Student: The target is cytosine deaminase, with this sequence: MDQEQARAWLATAVAEARAGHAEGGIPIGAALYGPDGGLLGRGRNRRVQDDDPSAHAETAAFRAAGRQRSYRGTTMVTTLSPCWYCSGLVRQFGISRVVIGEAVTFRGGHDWLAGHGVEIVLLEDPECVELMRSFIENDPALWNEDIGE

The starting minibinder is: SLSKEELKAEIKQYKQMISYLDRFMEKLKKKGLKNGNQNPTYYFLLRIKAMFEEDKEEYEAALNQ

Backbone model:
């Protein structure tokens, strides 16, 4: 995958993260792209907005994409390394690639995914890191709640 | 091939991953699963847990050889 394309797709997820934060939620965003590069769905963490611990950015993007015959060749783009729950979603539905903005503030299941043949593109994007670092500094209790601490 | 110490580390990691899923499933129960206590996310987490258990079992088998 071209790094310039990956960063362009990451910008969509970052926009979701920022919009979610403006709503009072956790600044994590995601998007799902088809094999031909078309945007299938996008979403944000909504744990706070929907009072739902299962409302993660990746699941929102997946749901927004609607029913697909196959997820082979699709790419899940997320601002933060996917947790074990969302990593399981990637494996279960055969999503082929995950583009990750950062894994500095949280390191989830992307090594497990790589070990099972999922392509991992870790961009180490400074904007994604700063979004989460600033959030965690301001609301560490909410962050600990979202990662099951 | 992995050493015995590396196999033990992998097994420990999988136990932590499974523990995360168990805590998550407990949070879903505490939120008051409604309409027959059937939450699709809960059953999806059970399926993910099964994936982790299968991987862990492979490492446990390798450790015991």
């Amino acid at each position: 995958m071209d790094q310039e394309q990956a960063r362009a797709w990451l910008a969509t997820a970052v926009a979701e993260a920022r919009a979610g934060h403006a709503e009072g939620g956790i600044p994590i965003g995601a998007a799902l792209y088809g094999p031909d590069g078309g945007l299938l769905g996008r979403g944000r963490n909504r744990r706070v907005q929907d009072d739902d611990p299962s409302a993660h950015a990746e699941t929102a993007a997946f749901r927004a994409a609607g029913r697909q015959r196959s997820y082979r060749g699709t790419t899940m783009v997320t601002t933060l390394s996917p947790c074990w729950y969302c990593s399981g979603l990637v494996r279960q539905f055969g999503i082929s690639r995950v583009v990750i903005g950062e894994a500095v503030t949280f390191r989830g299941g992307h090594d497990w995914l790589a070990g099972h043949g999922v392509e991992i593109v870790l961009l180490e994007d400074p904007e994604c890191v700063e979004l989460m670092r600033s959030f965690i500094e301001n609301d560490p209790a909410l962050w600990n709640e979202d990662i099951g601490e | 091939s992995l050493s015995k110490e590396e196999l033990k580390a992998e097994i420990k990691q999988y136990k932590q991953m499974i523990s995360y899923l168990d805590r998550f499933m407990e949070k879903l129960k505490k939120k008051g699963l409604k309409n027959g206590n059937q939450n699709p996310t809960y059953y999806f987490l059970l399926r993910i847990k099964a994936m982790f258990e299968e991987d862990k079992e492979e490492y446990e088998a390798a450790l015991n050889q």

Tutor: All the structures and outcomes we discuss are computational predictions, and none comes from an assay.

Student: Imagine a mutant that differs from the starting binder only by Arg23Glu/Lys31Glu/Thr41Tyr. How does its affinity compare?

Tutor: Predicted affinity is far lower, and no reliable bound structure emerges. In the starting binder, Arg23 hydrogen-bonds to the backbone of target Gly148, Lys31 forms a salt bridge with target Asp51, and Thr41 rests against target Ser54 and Tyr85. Glu31 may repel Asp51 and Tyr41 may be too bulky, but their effects cannot be separated.

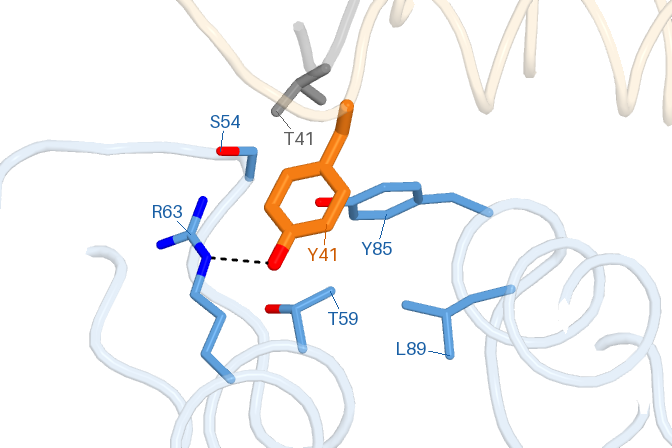
Thr41Tyr near target Ser54, Arg63 and Tyr85, with the old side chain gray, the new one orange and target residues blue. The close-ups each come from a single predicted structure, whose polar contacts are dashed; the text goes by what most predictions agree on, which may be fewer bonds.

Student: Would Leu45Phe compromise the binder's hold?

Tutor: Yes, the modelled hold weakens. The ring keeps leucine's contact with target Tyr85 and adds Ser54, but binder Thr41 and Ile48 lose Tyr85. A rigid ring here may crowd its neighbours.

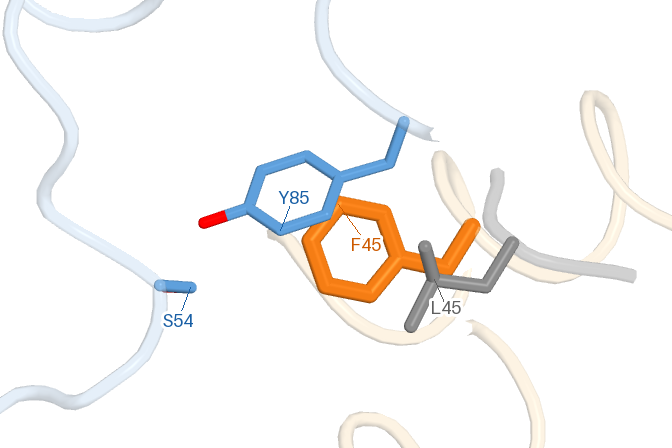
Leu45Phe beside target Ser54 and Tyr85.

Student: Summarise the binding consequence of Phe52Leu.

Tutor: Greatly reduced binding is predicted. Phenylalanine touches target Trp84 and Trp112, while leucine reaches only Trp112. Binder Tyr14 also loses its hydrogen bond to Trp112, and Met17 its packing there, suggesting that the ring supports a whole cluster of contacts.

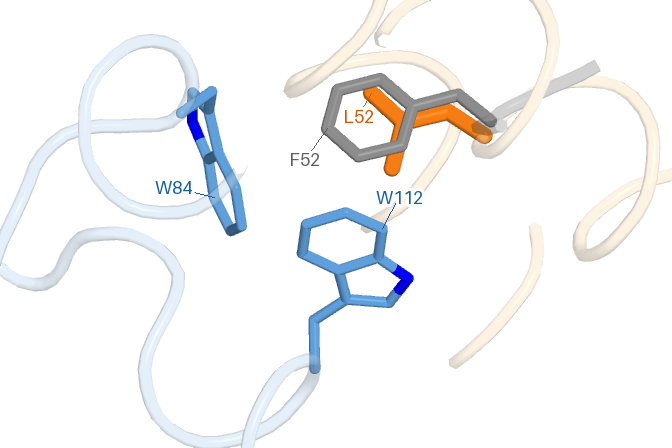
Phe52Leu beside target Trp84 and Trp112.

Student: Does Arg23Thr/Lys31Asn/Phe52Tyr improve recognition?

Tutor: No, predicted recognition worsens. Thr23 lacks the hydrogen bond to target Gly148, and Asn31 stays against target Pro53 but cannot form the Asp51 salt bridge. Tyr52 trades packing on target Trp84 for a hydrogen bond to its backbone. Any of these could contribute.

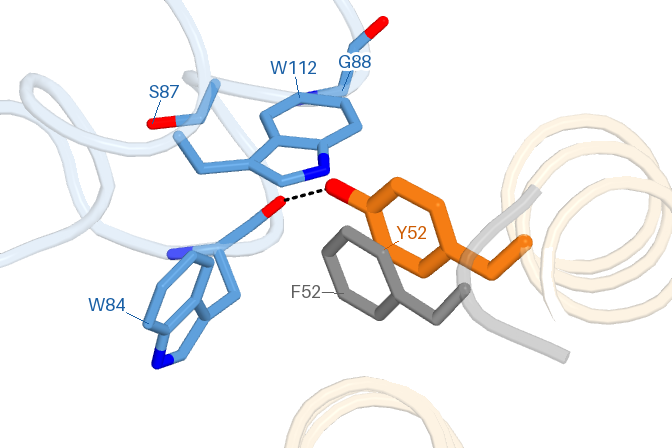
Phe52Tyr among target Trp84, Gly88 and Trp112.

Student: Is Phe24Ile/Arg47Phe/Phe52Met a stronger binder?

Tutor: No, it is predicted to be weaker. Ile24 gives up the ring's contacts with target Pro53, Ser54 and Tyr85. Phe47 leans on target Gln92 instead of hydrogen-bonding to it, and Met52 keeps target Trp112 but loses Trp84. Removing the native phenylalanines plausibly costs more than the new one repays.

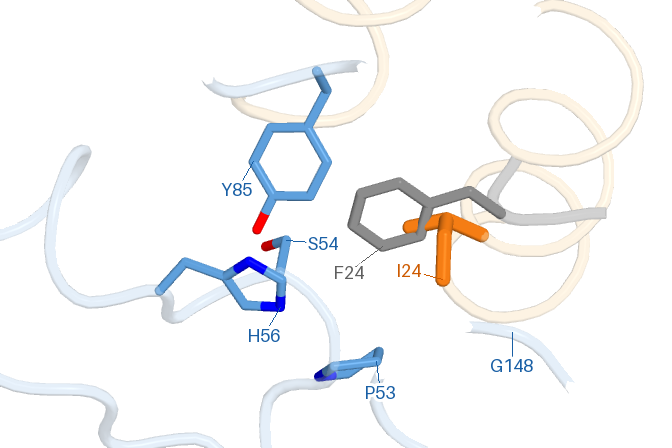
Phe24Ile near target Pro53, Ser54, His56 and Tyr85.

Student: How would affinity compare with Phe44Leu alone?

Tutor: Computed affinity is higher, so this mutant becomes the incumbent. Leucine keeps target Tyr85 and Phe93 while letting go of Leu89 and Gln92. Binder Tyr20 and Leu21 now reach Tyr85, and Tyr14 gains a hydrogen bond to target His116, although Phe52 loses Trp84. The smaller side chain on the second helix may let the first helix settle closer.

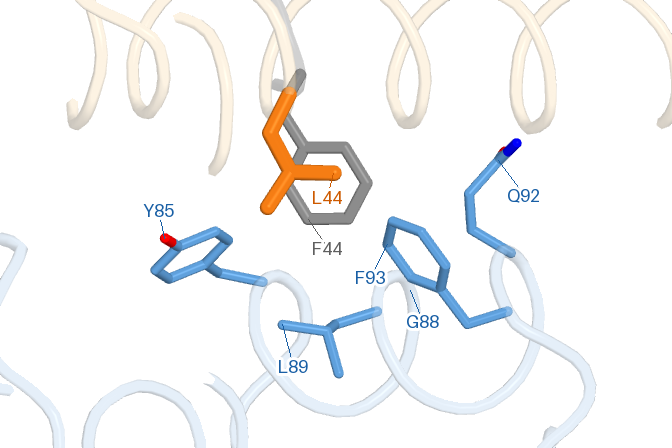
Phe44Leu among target Tyr85, Leu89, Gln92 and Phe93.

Student: Is Tyr20Leu/Leu21Ala/Leu45Met likely to compromise the incumbent's hold?

Tutor: Yes, severely, in the prediction. Leu20 keeps target Trp84 but loses Cys83 and Tyr85. Ala21 is too short to reach Tyr85, which Met45 still touches. Binder Phe24 also loses target Pro53, Ser54 and His56. Thinning the first helix's face may loosen it, though no mutation is isolated.

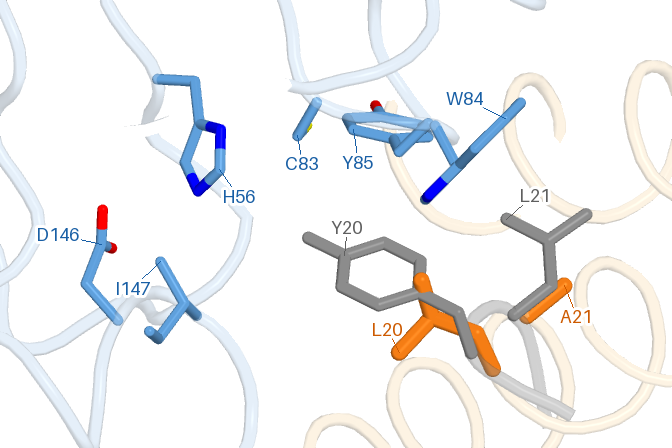
Tyr20Leu and Leu21Ala near target Cys83, Trp84 and Tyr85.

Student: What does Phe24Val/Lys27Gln/Met51Glu do to binding?

Tutor: It reduces predicted binding. Of the ring's former partners, Val24 keeps only target Ser54. Gln27 swaps a hydrogen bond to the backbone of target Glu145 for one to target Arg47. Glu51 only grazes target Gln92, where methionine lay across Gly88, Arg91 and Gln92. Lost nonpolar packing is a plausible cause.

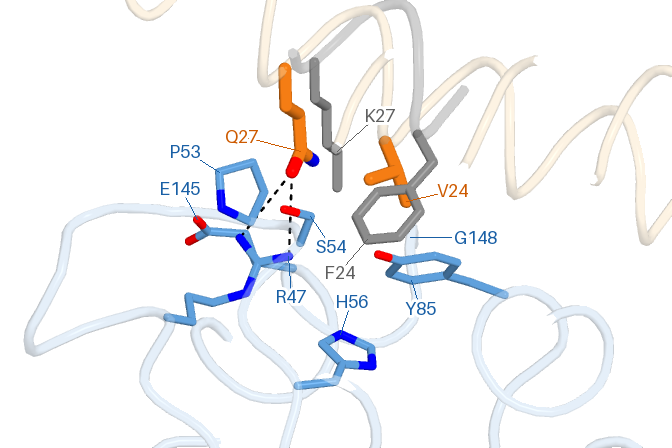
Phe24Val and Lys27Gln near target Arg47, Pro53, Ser54 and Glu145.

Student: Does Leu21His confer better recognition?

Tutor: No, modelled recognition is poorer. Histidine keeps target Tyr85 and adds Trp84, so the contacts alone do not explain it. Perhaps burying a polar ring between these aromatics costs more than burying leucine.

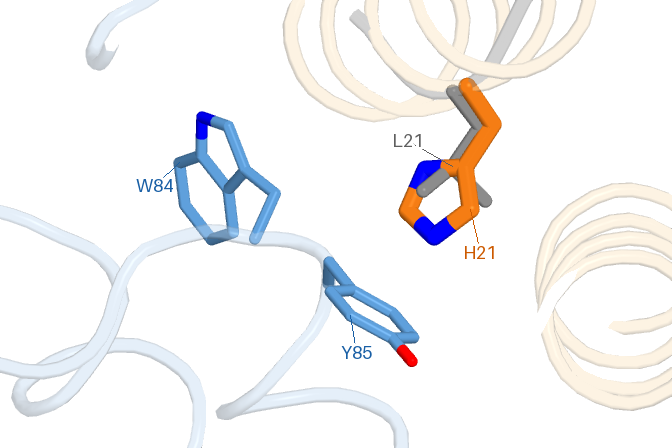
Leu21His beside target Trp84 and Tyr85.

Student: Does Phe24Gln/Met51Arg/Phe52Tyr bind more strongly?

Tutor: No, it is expected to bind more weakly. Gln24 only skims the surface that phenylalanine covered around target Pro53, and Arg51 gives up methionine's packing near target Gln92. Tyr52 adds hydrogen bonds to the backbone of target Trp84 and Gly88, but these apparently cannot rescue the combination.

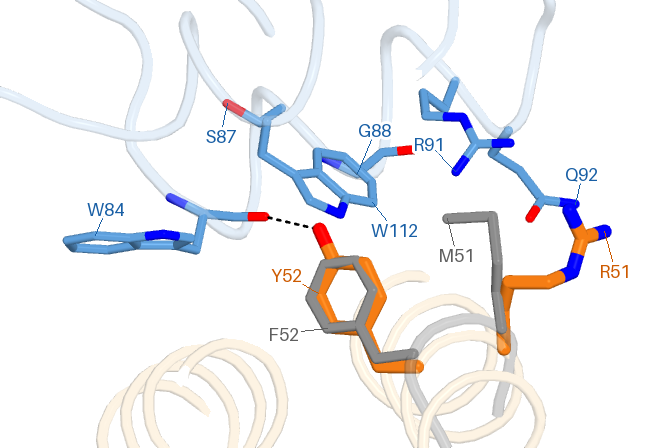
Phe52Tyr and Met51Arg near target Trp84, Gly88, Gln92 and Trp112.

Student: Suppose the only difference from the incumbent is Gln13Ala. What happens to affinity?

Tutor: Predicted affinity falls sharply. Glutamine lies against target Trp84, while alanine makes no lasting contact. Binder Tyr14 loses its bond to target His116, and Met17 loses target Trp112. Despite gains on the second helix, this suggests that Gln13 helps seat the first.

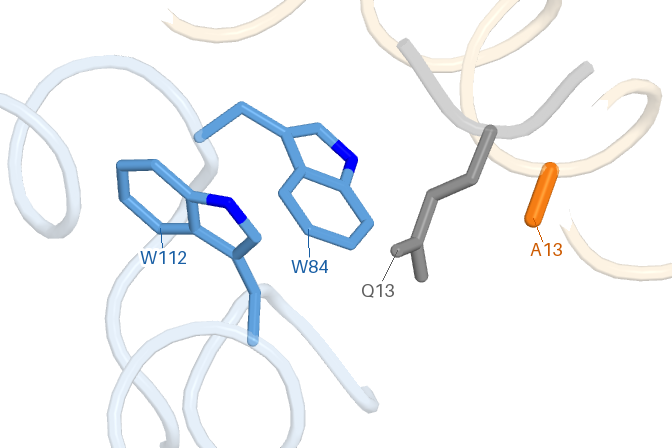
Gln13Ala near target Trp84 and Trp112.

Student: Would Phe52Trp loosen the hold?

Tutor: Yes, the computed hold is much weaker. Tryptophan keeps target Trp112 and exchanges Gly88 for Trp84, but binder Tyr20, Leu21 and Phe24 lose target Cys83, Tyr85 and His56, respectively. The larger ring may push the first helix aside. Since leucine also fares badly, the site seems to favor phenylalanine's particular shape.

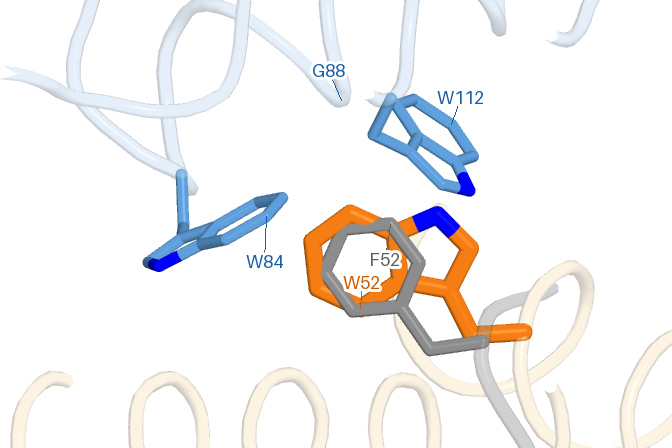
Phe52Trp among target Trp84, Gly88 and Trp112.

Student: Sum up the effect of Tyr14Val on binding.

Tutor: Predicted binding is greatly reduced. Tyrosine lies against target Trp112 and hydrogen-bonds to both it and His116. Valine has neither the reach nor the hydroxyl, and keeps none of this. Binder Asp55 picks up a bond to Trp112, apparently a poor substitute.

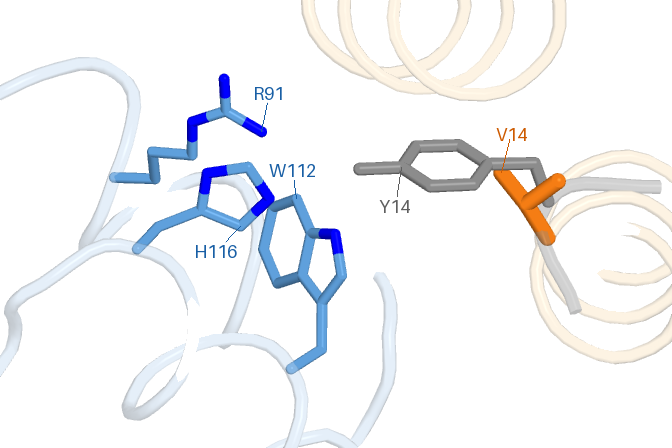
Tyr14Val near target Trp112 and His116.

Student: Is recognition improved by Arg23Phe/Lys31Arg/Ile48Phe?

Tutor: No, it is predicted to be far worse, with no dependable bound arrangement. In the incumbent, Arg23 only brushes target Gly148, Lys31 pairs with target Asp51, and Ile48 fits against target Tyr85, Gly88 and Leu89. Arg31 preserves the charge, so crowding by Phe48 is a reasonable but unproven suspect.

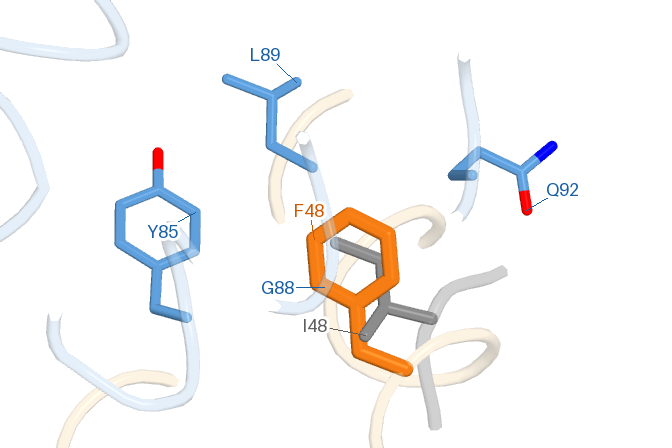
Ile48Phe among target Tyr85, Gly88, Leu89 and Gln92.

Student: Is the Arg23Lys mutant a stronger binder?

Tutor: No, it is predicted to bind about as well, and the incumbent stays. Arginine's contact with target Gly148 is marginal and lysine has no persistent partner, so there seems little to lose in a swap that keeps the charge.

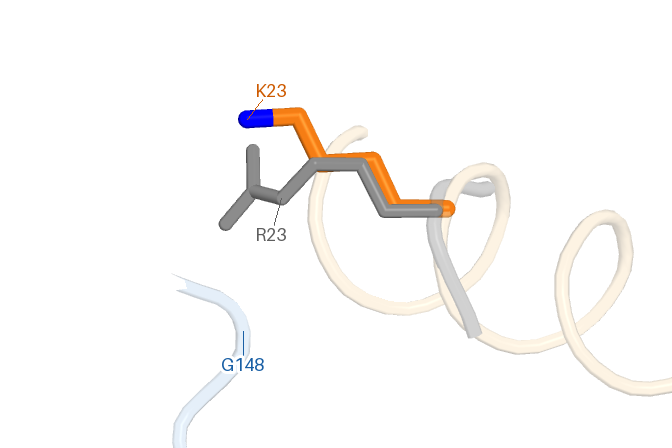
Arg23Lys near target Gly148.

Student: Picture the incumbent with Tyr20His/Thr41Ser/Leu45Met. How does affinity compare?

Tutor: Modelled affinity is higher, and all three mutations carry forward into the new incumbent. His20 keeps target Trp84 but loses Cys83 and Tyr85. Ser41 retains threonine's hydrogen bond to target Arg63 and adds bonds to Ser54 and Tyr85. Met45 touches Ser54 as well as Tyr85, and binder Asn39 gains a bond to target Asp52. The richer polar network may help, but no mutation earns the credit alone. Met45 also appears in the much poorer mutant with Leu20 and Ala21, so it is no guarantee.

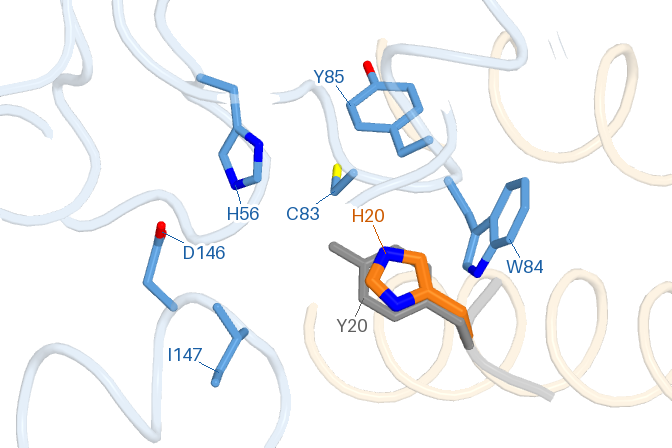
Tyr20His near target Cys83, Trp84 and Tyr85.

Student: Would His20Trp/Lys31Tyr/Asp55Gln compromise the hold?

Tutor: Yes, the predicted hold weakens. Trp20 spreads beyond target Trp84 to Cys83, Tyr85 and Ile147, but binder Gln13 loses Trp84. Tyr31 and Gln55 give up salt bridges to target Asp51 and Arg91, respectively. Those losses may outweigh the added packing.

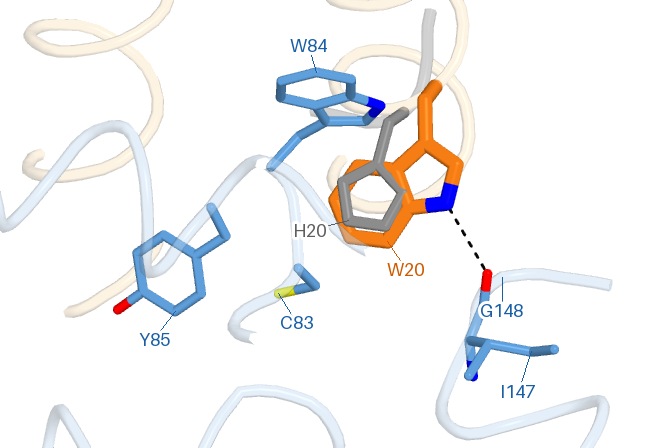
His20Trp near target Cys83, Trp84, Tyr85 and Ile147.

Student: What is the binding consequence of Gln38Met?

Tutor: Computed binding is essentially unaltered, so the incumbent keeps glutamine. This position lies in the binder's loop, and neither side chain stays in touch with the target.

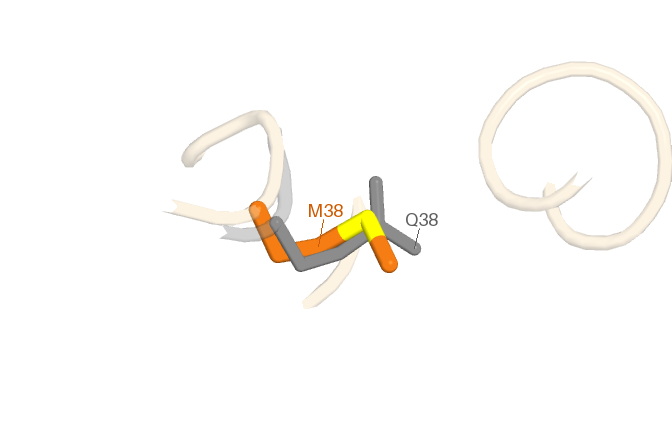
Gln38Met, with no target residue close enough to be drawn.

Student: Does Met17Phe/Leu28Ala/Arg47Ser improve recognition?

Tutor: No, predicted recognition worsens greatly. Phe17 touches target Trp84 and Trp112, as methionine does, and Ser47 gains a hydrogen bond to target Gln92. But Ala28 largely abandons target Pro53 and Ser54, binder Gln13 loses Trp84, and Ser41 loses its bond to target Tyr85. A gap at 28 or crowding at 17 could be responsible.

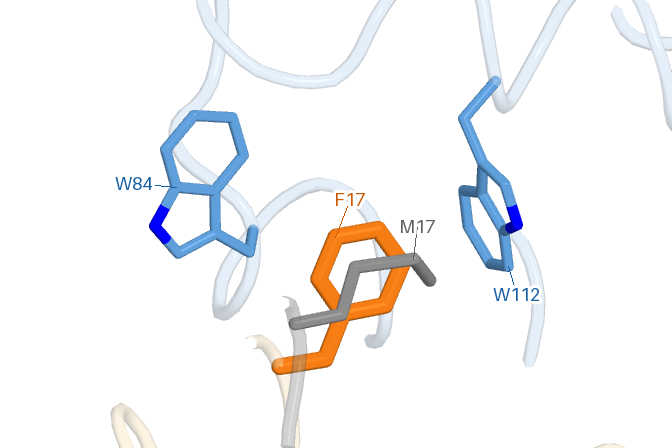
Met17Phe beside target Trp84 and Trp112.

Student: Which design is best overall?

Tutor: The one carrying Tyr20His/Thr41Ser/Phe44Leu/Leu45Met. It is predicted to bind far better than the starting binder, with a confidently modelled interface. Its sequence is: SLSKEELKAEIKQYKQMISHLDRFMEKLKKKGLKNGNQNPSYYLMLRIKAMFEEDKEEYEAALNQ

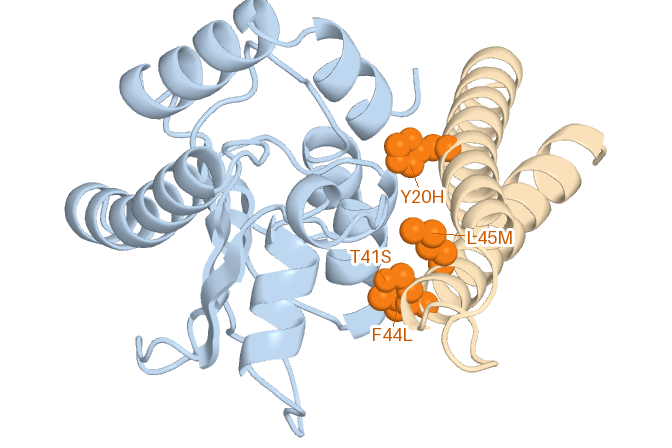
The final complex, with the target pale blue, the binder pale orange and side chains that differ from the start as orange spheres.

Student: So what does this target want from a binder?

Tutor: The predictions favor two helices fitted closely around target Trp84, Tyr85 and Trp112. Single mutations give the clearest guidance. On the binder, they favor Gln13 reaching Trp84, Tyr14 hydrogen-bonding to Trp112, a phenylalanine at 52, nonpolar Leu21 against Tyr85, and leucine over phenylalanine at 44 and 45.

Combined mutations give more tentative support to binder Met17, Phe24, Leu28, Ile48 and Met51 as nonpolar packing residues, and to His20, Ser41 and Met45 as a set. They also favor keeping the salt bridges from binder Lys31 to target Asp51 and from binder Asp55 to target Arg91. Binder position 23 tolerates lysine, and 38 methionine.

The predictions argue against trimming the side chains that reach the tryptophans, putting polar groups into the nonpolar patches, and forcing larger rings into snug sites. An extra contact can come at the cost of its neighbours' fit.